# Design review: a nanobody against a proprotein convertase P-domain-containing protein

The starting design is a nanobody that sets its three CDR loops and part of its framework against a proprotein convertase P-domain-containing protein from Actinomycetes. All structures and outcomes here are computed rather than measured, and each binding change reflects how a structure prediction rates that variant's interface.

Target, possibly one domain of the protein: MITFRTGEESTAGRLVSGESAPQAAIPEDDAGGLTDAITLEGAGTVRELTVTIDIEHRRIGDMRVVLLAPSGRRALLHNRTGGDTKNLRLTLTSQPPSLLAPLVGDAVAGSWKLKITDAVTPAAGTLRSWKIAIRTGT

Starting nanobody: EVQLVESGGGLVQPGGSLRLSCAASGYTVSSLFTGWYRQAPGKGREFVAAIEIEGVTFYADSVKGRFTISRDNSKNTVYLQMNSLRAEDTAVYYCAALVFYRGYRSYWGQGTQVTVSS

Numbering is sequential along each chain, with no antibody scheme. The binder's framework residues Y37 and W108 cover target P96 and P97, while binder F33, F47, F58 and L98 line the stretch from target P97 to P102. In CDR2, E52 and E54 face target R74 and R64. In CDR3, F100 and Y104 reach a leucine-rich surface around target L90.

## The aromatic side chains of the CDRs

Each variant is compared with its parent, the best design so far. The first is F33I+F100T. Binder F33 rests on target S98, L99 and P102, and binder F100 on target I60, H78, T81, G82, L88 and L90. The variant is a far poorer predicted binder and cannot be placed reliably on the target. Losing two rings probably removes too much packing, though their contributions cannot be separated.

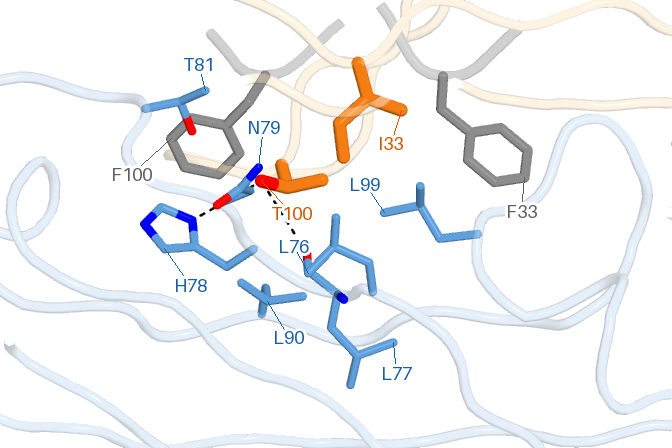
Binder F33I+F100T near target H78, T81, L90 and L99, with old side chains gray, new ones orange and target residues blue. The close-ups each come from a single predicted structure, whose polar contacts are dashed; a bond that most other predictions lack is treated as absent in the text.

In A96T+Y104V, binder A96 starts against target P97, while binder Y104 hydrogen bonds to the backbone of target L77 and lies on L77, L90, L92 and L99. The pair ranks worse. T96 still meets the proline, but V104 keeps only target L99, and binder E54 loses its salt bridge to target R74. Valine is short and has no hydroxyl, which plausibly explains much of the decline.

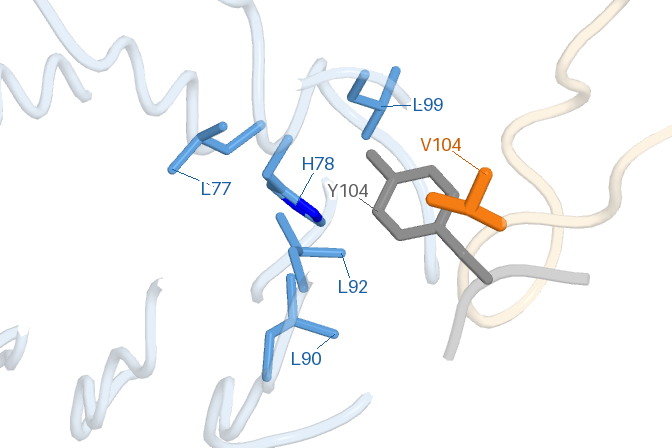
Binder Y104V beside target L77, L90, L92 and L99.

F58H+R105K alters a CDR2 ring lying on target P102 and a CDR3 arginine with no consistent target contact. The predicted effect is positive, and this variant becomes the parent. H58 keeps target P102 and adds R74, while K105 stays uninvolved and binder F33 loses target S98. A more polar ring may suit a site between proline and arginine, although neither change is tested alone.

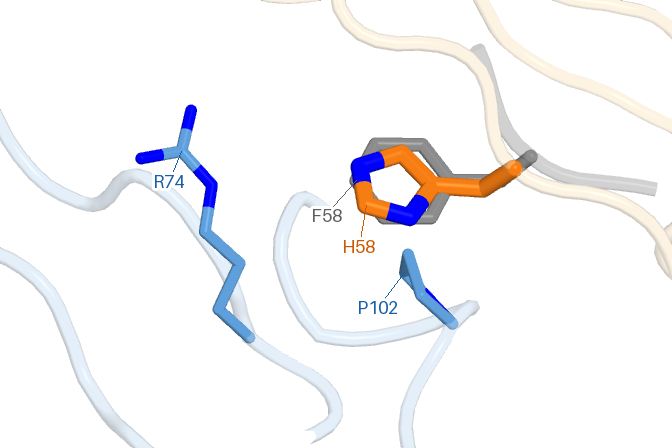
Binder F58H with target R74 and P102.

F33I+V56P replaces the binder ring on target L99 and a CDR2 valine that only grazes target R74. It ranks far worse, with no dependable binding geometry. Isoleucine may fit less well than the flat ring, and proline may distort the loop carrying the binder's acidic residues.

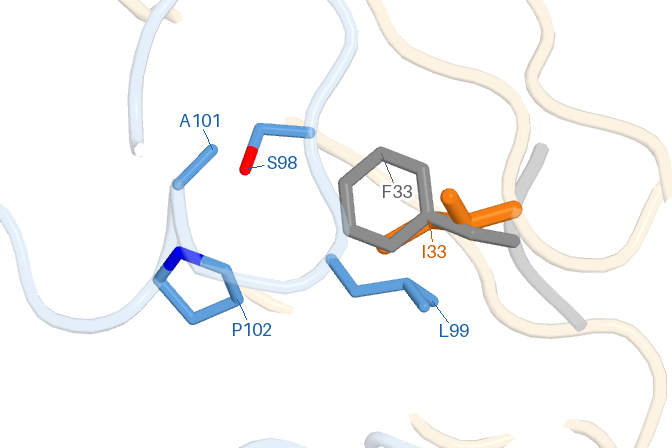
Binder F33I near target S98, L99, A101 and P102.

## CDR3 against the target's loops

L98W+S106T enlarges two CDR3 residues: L98, which covers target P97, S98 and L99, and S106, which touches target P97. The variant is predicted to bind much more weakly. Both positions keep their contacts, W98 also reaches target L92, and binder Y104 gains a hydrogen bond to target H78, while binder E54 loses one to target N79. These contacts hardly explain so large a drop; perhaps the bulky indole strains the fit.

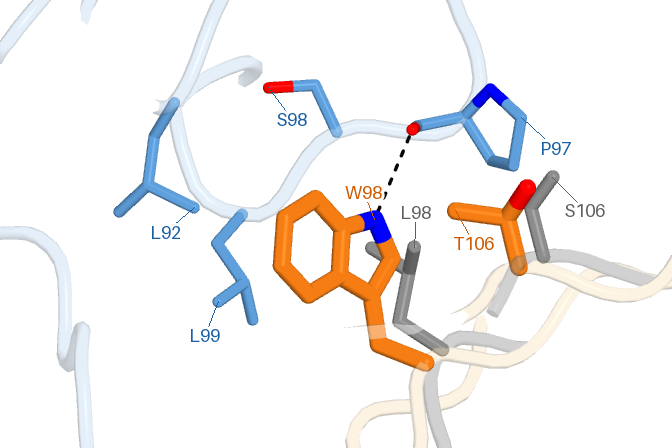
Binder L98W+S106T with target L92, P97, S98 and L99.

Next comes H58V+F100N. In the parent, binder H58 meets target R74 and P102, and binder F100 meets target I60, T81 and G82. The predicted effect is strongly negative. V58 retains only target P102, and N100 merely brushes target T81. Both sites lose packing, and a small polar amide is probably a poor substitute for a phenyl ring beside target I60.

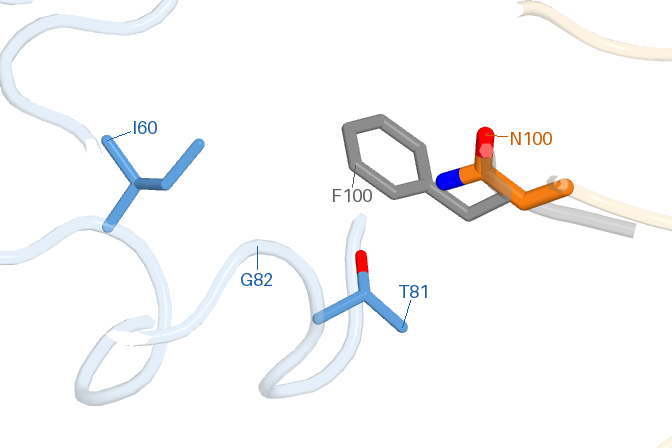
Binder F100N beside target I60, T81 and G82.

## CDR2 at target R64 and N79

E54P+L98D changes the binder glutamate that forms a salt bridge with target R64 and a hydrogen bond with target N79, along with the leucine over target P97 to L99. This is expected to hurt badly, and the modelled complex is too uncertain to read. Proline removes a charge partner and constrains the backbone, while aspartate brings charge to a largely nonpolar patch. Either could be responsible.

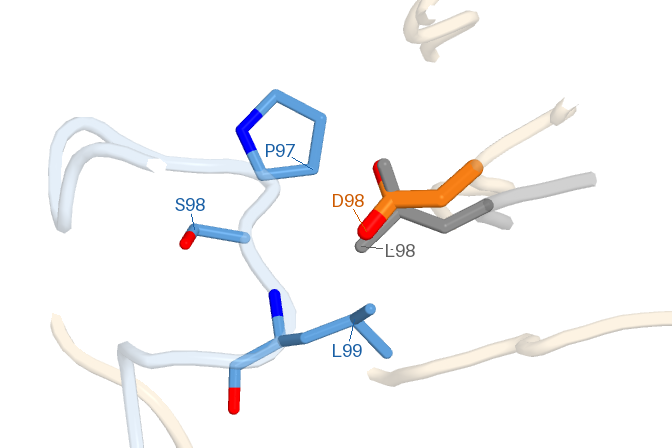
Binder L98D with target P97, S98 and L99.

E54Y+H58W puts large aromatics in place of that glutamate, at target R64 and N79, and of the histidine on target R74 and P102. The result is a much poorer predicted binder. Y54 lies against target N79 and R80, and W58 hydrogen bonds to the backbone of target R74 while touching L76 and P102. Binder E52 trades its salt bridge with target R74 for a hydrogen bond to N79. The new contacts apparently cannot make up for leaving both target arginines without their acidic partners.

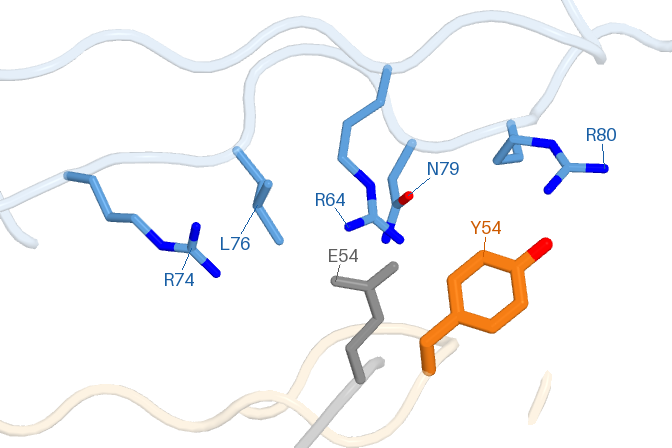
Binder E54Y among target R64, R74, L76, N79 and R80.

E54Y+L98Y places tyrosine both at the binder's link to target R64 and N79 and at its contact with target P97 to L99. It ranks far worse, and no convincing arrangement of the complex emerges. Lost charge pairing and crowding at binder position 98 are both plausible causes.

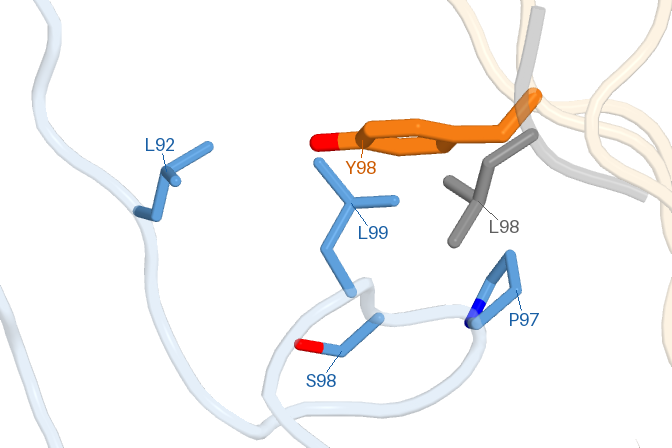
Binder L98Y near target L92, P97, S98 and L99.

## Around target L99 and L76

F33I+G103S revisits the binder ring on target L99 and adds a side chain to a CDR3 glycine that skims target L90. Binding is predicted to be weaker. I33 still touches target L99, and S103 has no lasting contact. Binder L32 now meets target L99, while binder E52 and R102 gain hydrogen bonds to the target's L76 backbone and T85, respectively. The contacts leave the decline unexplained. It is milder than in the other F33I variants, suggesting that F100T and V56P carry costs of their own.

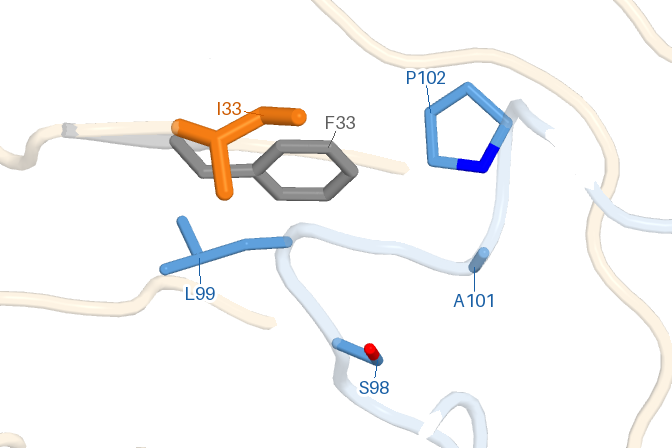
Binder F33I beside target S98, L99, A101 and P102.

E52D+I53T changes neighbors in CDR2. E52 pairs with target R74 and rests on L76, while I53 makes only glancing contact with target N79. The variant is predicted to bind more tightly and becomes the parent, carrying F58H+R105K with it. D52 preserves both of the glutamate's interactions, and T53 hydrogen bonds to target N79 as binder E54 gives up that bond. A hydroxyl probably suits the target's amide better than a hydrocarbon does, though the shorter acid may also contribute.

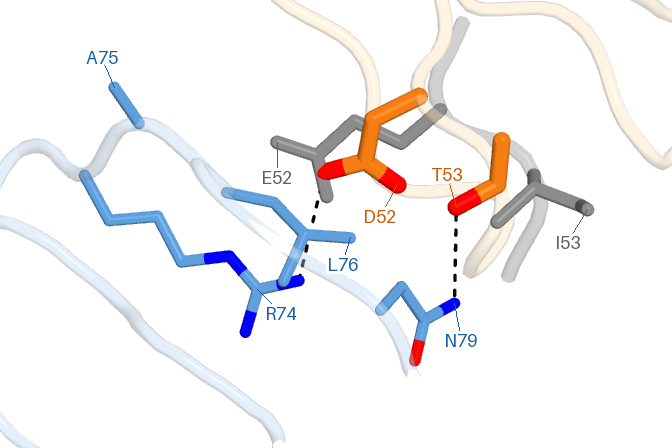
Binder E52D+I53T with target R74, A75, L76 and N79.

D52A+L98R removes the binder acid at target R74 and L76 and puts arginine where leucine covers target S98 and L99. The predicted effect is sharply negative, and the nanobody has no trustworthy placement. Alanine cannot form the salt bridge, and a long cation is probably costly to bury against target L99.

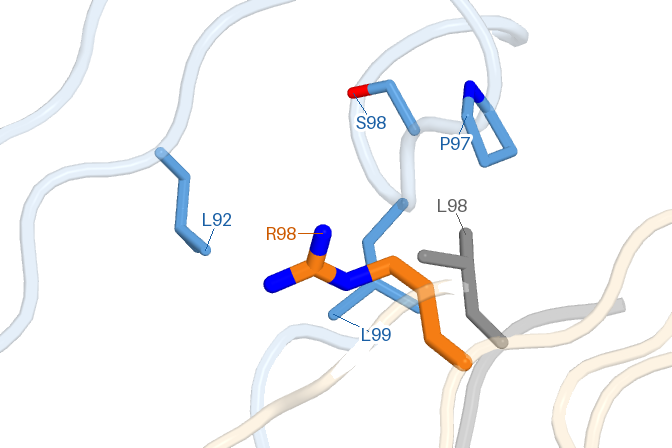
Binder L98R near target L92, P97, S98 and L99.

## The target's proline loop and the neighboring strand

L98F+S106K alters the same binder leucine, on target S98 and L99, together with the serine on target P97. The pair ranks worse. F98 touches all three target residues and K106 stays on the proline, so lost contacts do not account for the result. The ring may fit less comfortably, or lysine may be poorly solvated there.

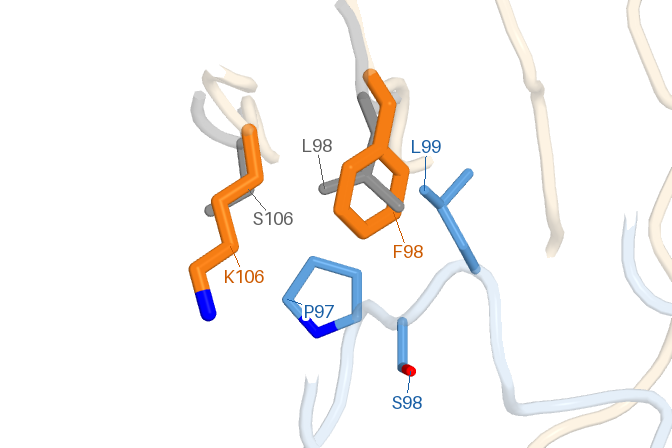
Binder L98F+S106K with target P97, S98 and L99.

D52N+T53F swaps the binder aspartate at target R74 and L76 for its neutral amide, and the threonine bonded to target N79 for a ring. Predicted binding is far weaker. N52 scarcely reaches target L76, while F53 lies on target L76, N79 and L99 without the hydrogen bond. Binder E54 also loses its salt bridge to target R74, and binder V56 its contact there. Added nonpolar packing seems unable to replace this polar network.

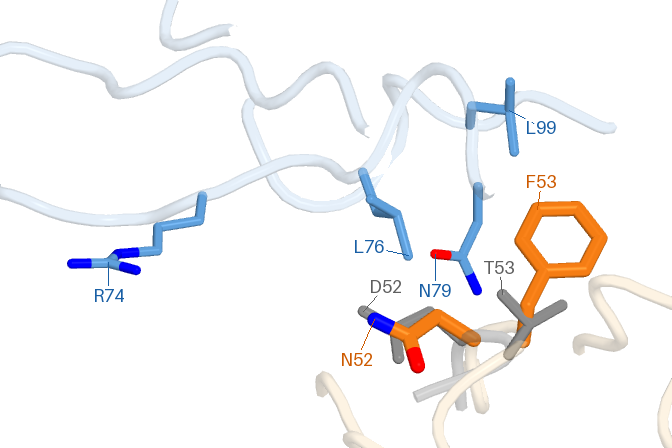
Binder D52N+T53F among target R74, L76, N79 and L99.

F33L+S106F takes the ring from the binder's contact with target L99 and adds one where serine touches target P97. The variant ranks far worse, and its position on the target is unresolved. Leucine may not reproduce the flat surface of binder F33, and F106 may crowd a proline already covered by binder Y37 and W108.

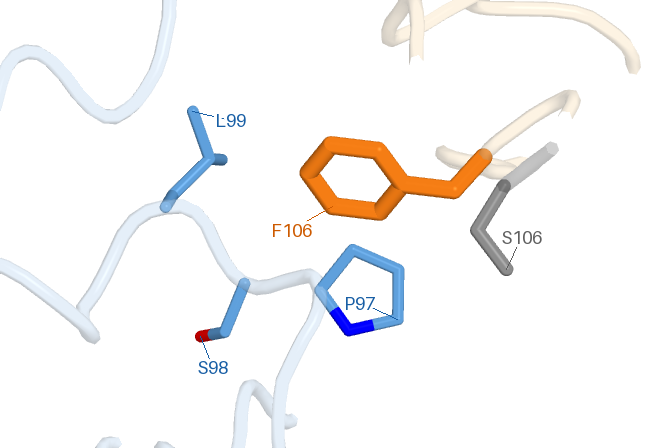
Binder S106F beside target P97, S98 and L99.

## The whole interface

The best design overall is E52D+I53T+F58H+R105K. It is a far better predicted binder than the starting nanobody, and its interface is modelled with confidence.

Final nanobody: EVQLVESGGGLVQPGGSLRLSCAASGYTVSSLFTGWYRQAPGKGREFVAAIDTEGVTHYADSVKGRFTISRDNSKNTVYLQMNSLRAEDTAVYYCAALVFYRGYKSYWGQGTQVTVSS

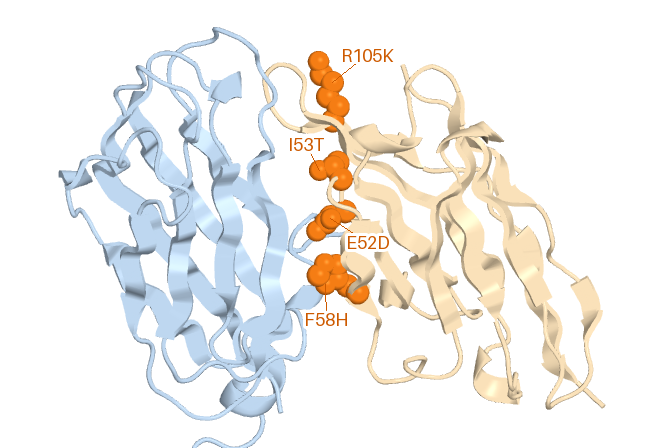
The final complex, with the target pale blue, the binder pale orange and side chains that differ from the start as orange spheres.

The predictions favor an acidic, polar CDR2: D52 and E54 paired with target R74, E54 also with target R64, a small hydrogen-bonding T53 at target N79, and H58 between target R74 and P102. Because the changes all come in pairs, these individual preferences remain inferences.

On the nonpolar side, they favor keeping binder F33 and L98 on target L99, binder F100 against target I60 and its neighbors, and binder Y104 across the target's leucines with its bond to the L77 backbone. Framework Y37, F47 and W108 add aromatic packing around the target's prolines but are never varied. Also untested is binder K64, which sits close to the like charge of target R73.

The predictions argue against neutralizing the CDR2 acids, putting proline into that loop, or replacing the rings at binder positions 33, 100 and 104 with smaller side chains. Every variant with an aromatic or charged residue at binder position 98, or a larger one at 106, also ranks worse, so leucine and serine remain the favored cover for the target's proline loop.